# Side-chain changes in a nanobody modelled against an AP2/ERF domain-containing protein

The target is an AP2/ERF domain-containing protein from Planctomycetota.

Target sequence: MVGPKYAKVDPADYKRLKRFKWFARKGTNCFYVFRDGPVKKAGRKSILYMHQEIIEVPEGMVTDHINRDGMDNRSANLRPATHSQNLWNSRRRTGAKSSKYKGVSLKKQTRKWSARIGFENKEIHIGYFKNEVDAARAYDEAAKKYHGEFACLNFPE

Starting nanobody, numbered sequentially along the chain: QVQLVESGGGLVQPGGSLRLSCAASRSISSFRSMGWYRQAPGKERESVASHYLYPGNAYADSVKGRFTISRDNAKNTVYLQMNSLKPEDTAVYYCTTRDSRTGEKSWGQGTQVTVSS

The two are predicted to dock like this:
């Protein structure tokens, strides 16, 4: 099943999954596929995500969609991740920001571009740059170093 | 349809070690994932370790640094090495697999691990 409004799943999983009615739910950065689960004690239906039917994630971890598309539940696109790793593998959020590049902002006092990256619950200052793109490339190098396989780069390649 | 047989459980003192084994009735290369769950008295069953062909192993926070999952393809066996055991690790441990072709999950019958001071 392929398309912008449909969930992607492996053929191996399709027969098992089609027994349920699935819906799209908007999360923080993308849509996810879910179904109604058992009614809880308080009378509300629980929510079961499609990725939970495909991979097993140990206690305290979350499922990470490698390509950042929560509608793509093919098993090759799913991996266990810590909360931090999942956040590292996220695109720059949209909205009113001074830069279109992840980890980059304009420091108005000095008119320089600041590059920063999160790691181990700390924000690491990479540096200040005259050129916005140089800050973004510096972020990408730091992301490769600190985030590894969970890095989300400004210039993928 | 897949038979999973756990072994290696038992009684051990705090700080001790045990190695659990899970022998599968089929080649373990036919599974997309393998793992270990545990269920303590009065608690819900929880995943403690998972093994995927890619990207590899994942562990629950409560066991990181103490438990190691591994595999032996020639013996069709998955292992859970448990070090620095604590009383809170006391549980029935279950081996699980997911079939690569169907996504179906299989369970073993469980092996008791008791950590008592």

All structures and binding effects described here come from computation rather than measurement.

## Arginine 101 to serine

Changing arginine 101 to serine in the nanobody's CDR3 is predicted to be advantageous. Both side chains only graze target Ala12, so the contacts do not explain the gain. Ser101 is carried forward.

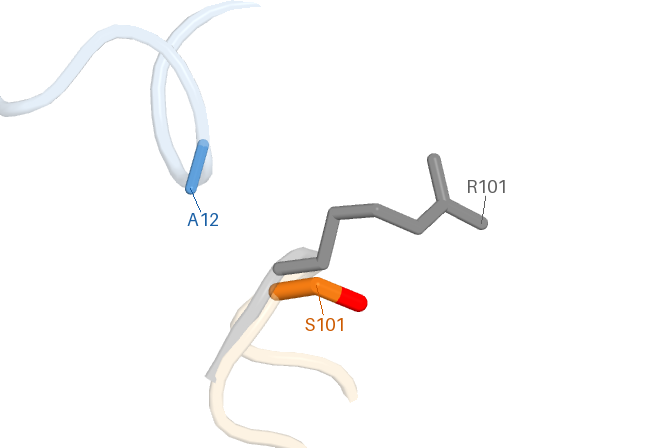
Arginine 101 to serine near target Ala12, with the old side chain in gray, the new one in orange and target residues in blue. Only one of the repeated predictions is pictured each time, with dashes for its possible hydrogen bonds; only those that persist from model to model count as bonds in the text.

## Arginine 32 to histidine, tyrosine 52 to tryptophan, serine 101 to phenylalanine

This variant changes arginine 32 to histidine, tyrosine 52 to tryptophan and serine 101 to phenylalanine, and ranks far lower than the best design so far. It cannot be placed reliably on the target. Before the changes, Arg32 in CDR1 forms a salt bridge with target Asp13, while Tyr52 in CDR2 rests against target Ile55 and Pro80 and hydrogen-bonds to the target's Glu56 backbone. Lost charge or added bulk could be responsible, but the effects cannot be separated.

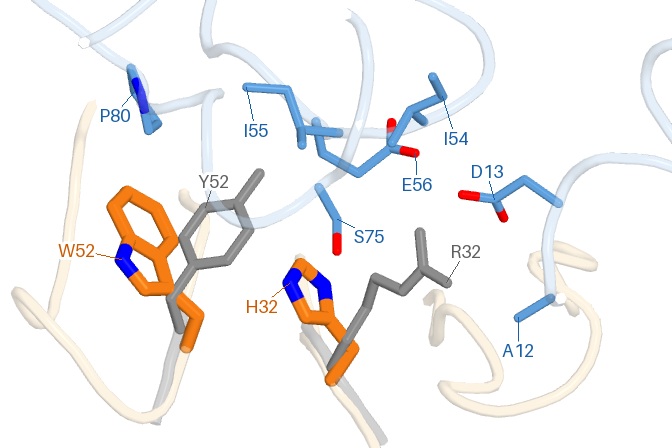
Arginine 32 to histidine and tyrosine 52 to tryptophan, overlaid on the earlier pose, with target Asp13, Ile55, Glu56 and Pro80.

## Lysine 105 to histidine

Predicted affinity decreases sharply when lysine 105 in CDR3 is changed to histidine, and no dependable binding mode emerges. The lysine lies against target Glu56 and forms a salt bridge with it. Histidine is shorter and mostly uncharged, so the bridge is probably lost, which may matter in this background.

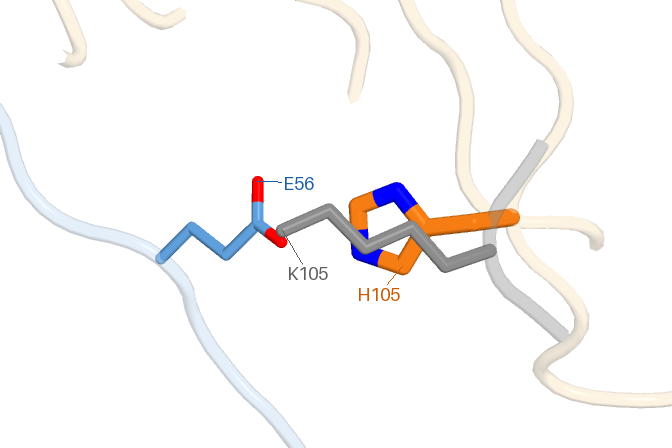
Lysine 105 to histidine beside target Glu56.

## Proline 55 to glutamine, serine 100 to lysine, lysine 105 to histidine

Together, proline 55 to glutamine, serine 100 to lysine and lysine 105 to histidine are predicted to be beneficial. In CDR2, Pro55 only brushes target Glu149, whereas Gln55 hydrogen-bonds to the backbone of target Leu78 and lies against target Arg79. Position 100 stays at the fringe, near target Ala12. His105 still touches target Glu56, without a salt bridge.

Elsewhere, nanobody Arg32 gains contact with target Ile54 and Ser75, while nanobody Tyr37 and Ser50 lose hydrogen bonds to target Glu56. Since His105 alone is damaging, its companions appear to compensate, with Gln55 a plausible but unisolated contributor. All three changes are carried forward.

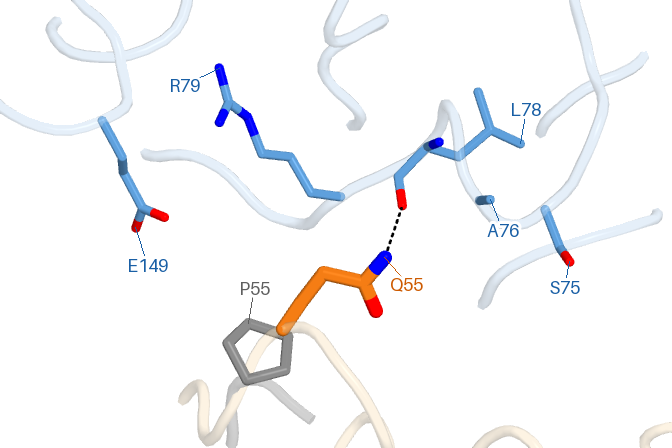
Proline 55 to glutamine, with target Leu78, Arg79 and Glu149.

## Tyrosine 52 to histidine

Tyrosine 52 to histidine is predicted to be neutral. Histidine keeps both the packing against target Ile55 and Pro80 and the hydrogen bond to the target's Glu56 backbone. A smaller ring that can donate a hydrogen bond thus seems sufficient. The best design so far retains Tyr52.

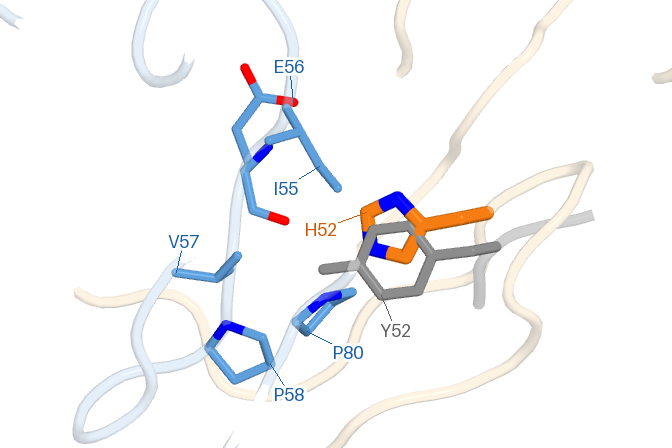
Tyrosine 52 to histidine among target Ile55, Glu56 and Pro80.

## Tyrosine 52 to methionine, arginine 98 to histidine, threonine 102 to methionine

Combining tyrosine 52 to methionine, arginine 98 to histidine and threonine 102 to methionine is predicted to be severely damaging, and leaves the nanobody's placement uncertain. Arg98 in CDR3 normally forms a salt bridge with target Glu56 and hydrogen-bonds to the target's Glu53 backbone, while Thr102 has a backbone hydrogen bond with target Arg16. Histidine is unlikely to match arginine's reach and charge, and methionine cannot reproduce the Tyr52 hydrogen bond, but no single cause is established.

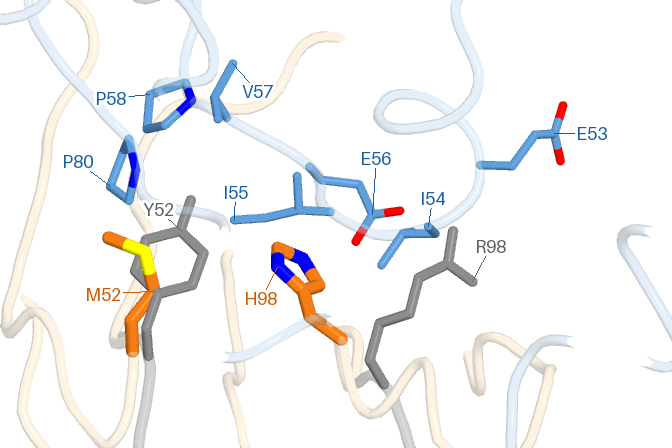
Arginine 98 to histidine and tyrosine 52 to methionine, overlaid on the earlier pose, with target Glu53, Ile55, Glu56 and Pro80.

## Serine 101 to lysine

With serine 101 changed to lysine, predicted affinity is essentially unchanged. Lysine, like serine, hardly reaches target Ala12, consistent with a peripheral site that has room for a long, charged side chain. Ser101 stays.

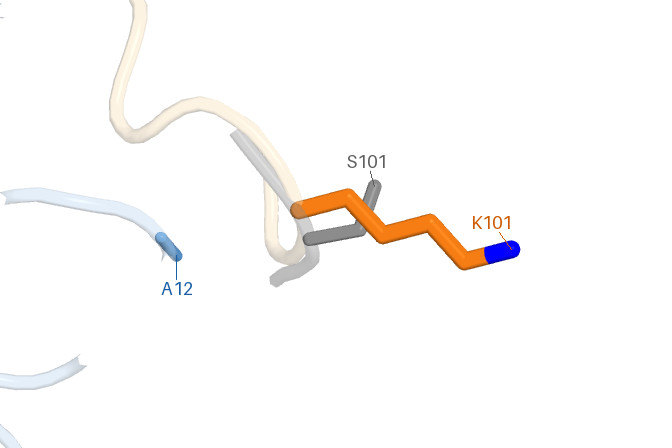
Serine 101 to lysine near target Ala12.

## Arginine 32 to leucine, tyrosine 52 to arginine, glycine 103 to isoleucine

The variant carrying arginine 32 to leucine, tyrosine 52 to arginine and glycine 103 to isoleucine ranks much lower. Its position on the target is unresolved. Leucine cannot form the salt bridge with target Asp13, and arginine puts a charge beside nonpolar target Ile55 and Pro80. Isoleucine may restrict CDR3 where Gly103 makes a backbone hydrogen bond with target Arg16. Any of these could contribute.

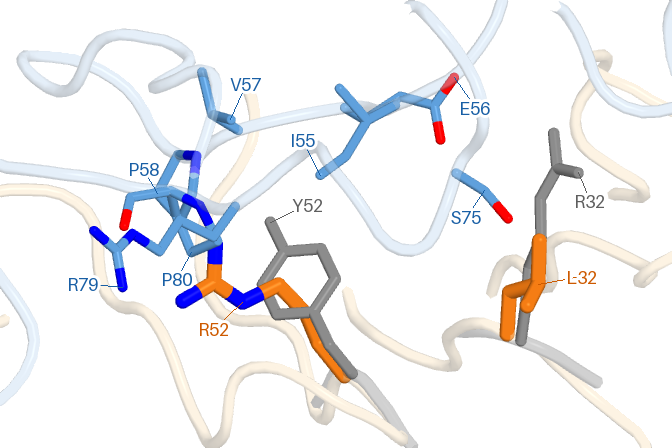
Arginine 32 to leucine and tyrosine 52 to arginine, overlaid on the earlier pose, with target Ile55, Glu56, Ser75 and Pro80.

## Serine 33 to alanine, tyrosine 59 to leucine, glycine 103 to leucine

Serine 33 to alanine, tyrosine 59 to leucine and glycine 103 to leucine are jointly predicted to be strongly deleterious. No trustworthy complex results. Beforehand, nanobody Ser33 only skims target Glu56, and nanobody Tyr59 only skims target Pro58 and Met61. Suspicion therefore falls on replacing Gly103, with its backbone bond to target Arg16, although the other changes could disturb the nanobody's own structure.

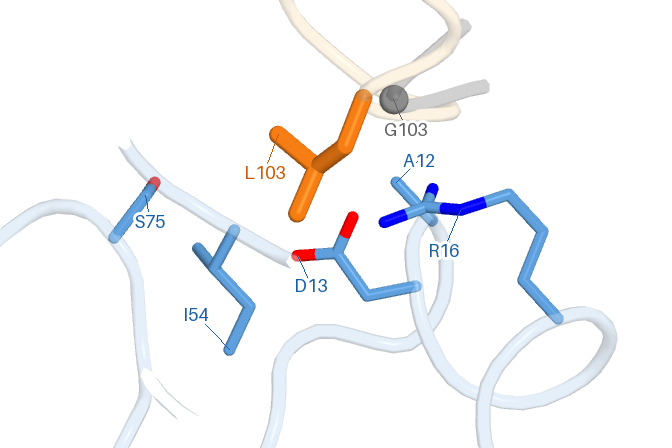
Glycine 103 to leucine, overlaid on the earlier pose, with target Asp13, Arg16 and Ile54.

## Tyrosine 52 to histidine, tyrosine 54 to glycine, serine 101 to arginine

Changing tyrosine 52 to histidine, tyrosine 54 to glycine and serine 101 to arginine is predicted to be tolerated, with no real gain. His52 again preserves the tyrosine's interactions, nanobody position 54 makes no persistent contact either way, and Arg101 remains marginal to target Ala12. The earlier advantage of Ser101 may therefore depend on context. None of these changes is kept.

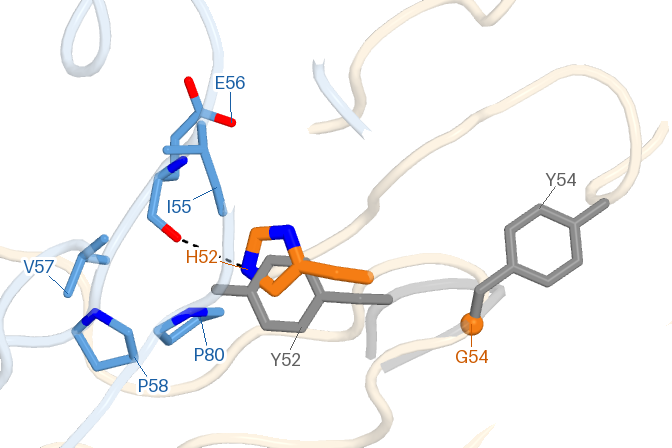
Tyrosine 52 to histidine and tyrosine 54 to glycine, with target Ile55, Glu56 and Pro80.

## Arginine 32 to leucine

On its own, arginine 32 to leucine decreases predicted affinity. The salt bridge with target Asp13 and the hydrogen bond to the target's Ile54 backbone disappear, leaving only a glancing contact with target Ser75. Nanobody Arg98 also loses its salt bridge with target Glu56. Arginine's polar interactions seem to outweigh any repulsion from nearby target Arg16.

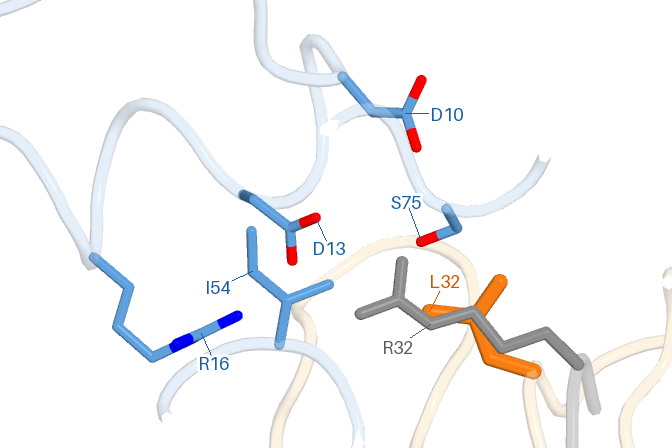
Arginine 32 to leucine, with target Asp13, Arg16, Ile54 and Ser75.

## Alanine 58 to tryptophan

Alanine 58 to tryptophan, in CDR2, is predicted to be damaging. The alanine nestles against target Pro58, Met61 and Pro80, and tryptophan keeps the first two but loses Pro80. Contacts shift elsewhere too, with nanobody Tyr37 leaving target Glu56. The large ring probably fits this nonpolar patch less well than a methyl group.

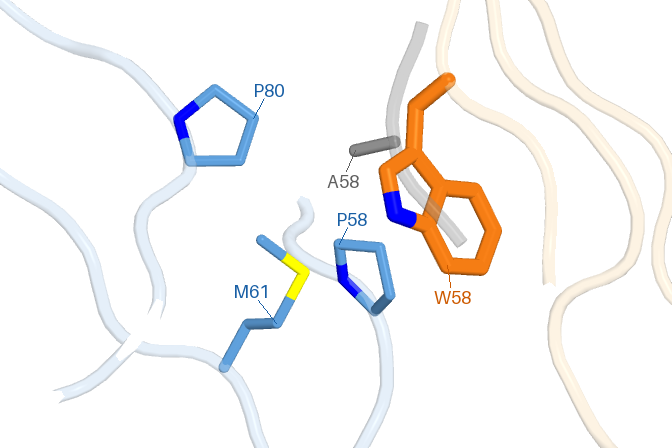
Alanine 58 to tryptophan against target Pro58, Met61 and Pro80.

## Glycine 56 to proline

Predicted affinity increases when glycine 56 in CDR2 is changed to proline. Neither residue has a lasting contact with the target, so the effect is presumably indirect, perhaps through stiffening of the loop. Nanobody Ser33 gains a hydrogen bond to target Glu56, Ser50 meets target Pro58, and Arg98 bonds to the target's Ile54 backbone. Meanwhile, nanobody Arg32 leaves target Ile54 and Ser75, and Gln55 loses its bond to target Leu78. Pro56 is carried forward.

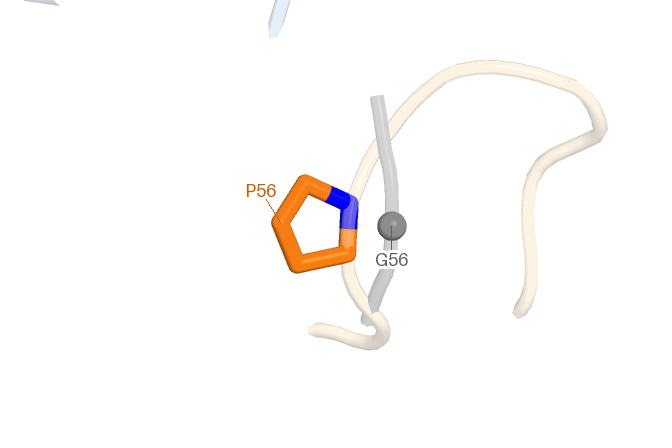
Glycine 56 to proline, with no target residue close enough to be drawn.

## Glutamine 55 to proline

Returning glutamine 55 to proline ranks far lower, and the model finds no convincing placement. The change removes a side chain that lies along target Arg79 and Pro80. Because earlier designs accommodate Pro55, the difficulty may be its new neighbour, Pro56: consecutive prolines could constrain CDR2 too tightly.

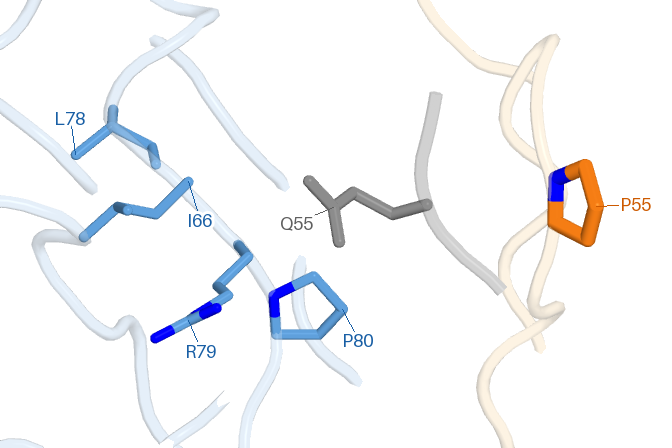
Glutamine 55 to proline, overlaid on the earlier pose, with target Leu78, Arg79 and Pro80.

## Arginine 32 to glycine

Arginine 32 to glycine is predicted to be deleterious. Glycine makes no stable contact, and the salt bridge with target Asp13 is gone. Nanobody Ser33 and Tyr37 also lose their interactions with target Glu56, and new bonds from Gln55 to the target backbone do not make up the difference. Together with the leucine variant, this suggests that the positive charge matters here.

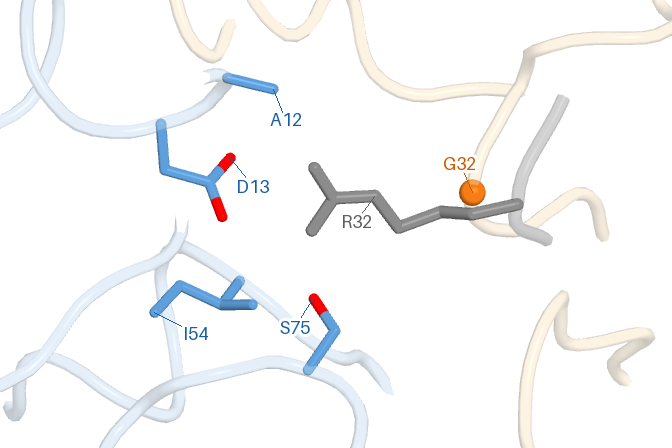
Arginine 32 to glycine, with target Asp13, Ile54 and Ser75.

## Tyrosine 52 to phenylalanine

The variant with tyrosine 52 changed to phenylalanine ranks lower. The ring still sits against target Ile55 and Pro80, but without the hydroxyl it loses the hydrogen bond to the target's Glu56 backbone, although nanobody Ser50 picks one up. Since histidine keeps the bond and is tolerated, position 52 appears to need a donor as well as a ring.

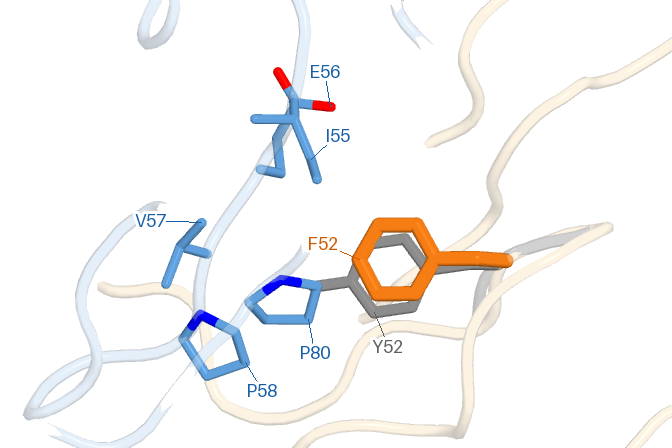
Tyrosine 52 to phenylalanine among target Ile55, Glu56 and Pro80.

## Serine 50 to histidine

Serine 50 to histidine, in CDR2, leaves predicted affinity about the same. Histidine keeps the contact with target Pro58 and adds one with target Glu56, while nanobody Arg98 loses its bond to the target's Ile54 backbone. The site apparently has room for a ring without rewarding it, and Ser50 is retained.

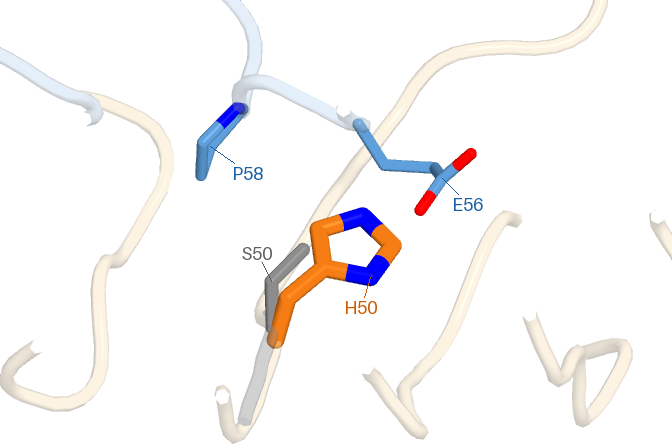
Serine 50 to histidine beside target Glu56 and Pro58.

## Glycine 103 to tyrosine

Changing glycine 103 to tyrosine is predicted to be highly damaging. The tyrosine presses against target Arg16, Glu53 and Ile54 and hydrogen-bonds to the target's Ile55 backbone, but the backbone bond with target Arg16 is lost. So is the backbone pairing of nanobody Asp61 with target Glu59. Despite its new contacts, the bulky side chain seems to displace more useful ones, which would also fit the variants containing isoleucine or leucine here.

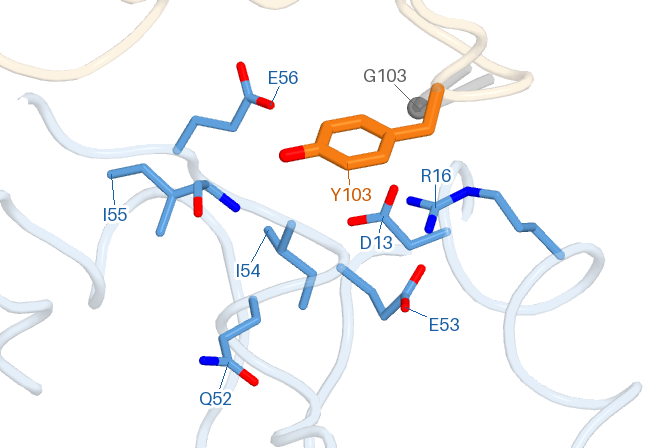
Glycine 103 to tyrosine, with target Arg16, Glu53, Ile54 and Ile55.

## The final design and what the target favors

The best design overall carries proline 55 to glutamine, glycine 56 to proline, serine 100 to lysine, arginine 101 to serine and lysine 105 to histidine. It ranks far higher than the starting nanobody, and its interface is predicted with moderate confidence.

Final sequence: QVQLVESGGGLVQPGGSLRLSCAASRSISSFRSMGWYRQAPGKERESVASHYLYQPNAYADSVKGRFTISRDNAKNTVYLQMNSLKPEDTAVYYCTTRDKSTGEHSWGQGTQVTVSS

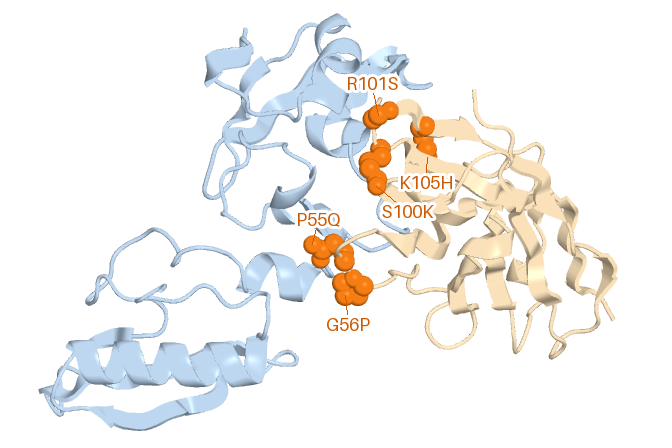
The whole final complex, with the target in pale blue, the nanobody in pale orange and side chains that differ from the start as orange spheres.

The predictions favor a binder organized around the target loop from Ile55 to Met61. Target Glu56 is met by nanobody Arg98, Ser33, Tyr37 and His105, while target Glu59 pairs with the backbones of framework Ser47 and Asp61. The long, positive Arg98 looks worth keeping, although it is never changed alone.

Better supported are arginine at nanobody position 32, opposite target Asp13, and a hydrogen-bonding ring, tyrosine or histidine, at position 52. Small alanine at 58 suits the target's Pro58, Met61 and Pro80 patch, and glycine at 103 preserves the backbone contact with target Arg16. In CDR2, the models prefer Gln55 followed by Pro56, while positions 50 and 101 allow some variation.

The predictions disfavor losing the charge at nanobody position 32 or the donor at 52, adding bulk at 58 or 103, and placing prolines at both 55 and 56. Histidine at 105 is favored only in the company of the changes at 55 and 100.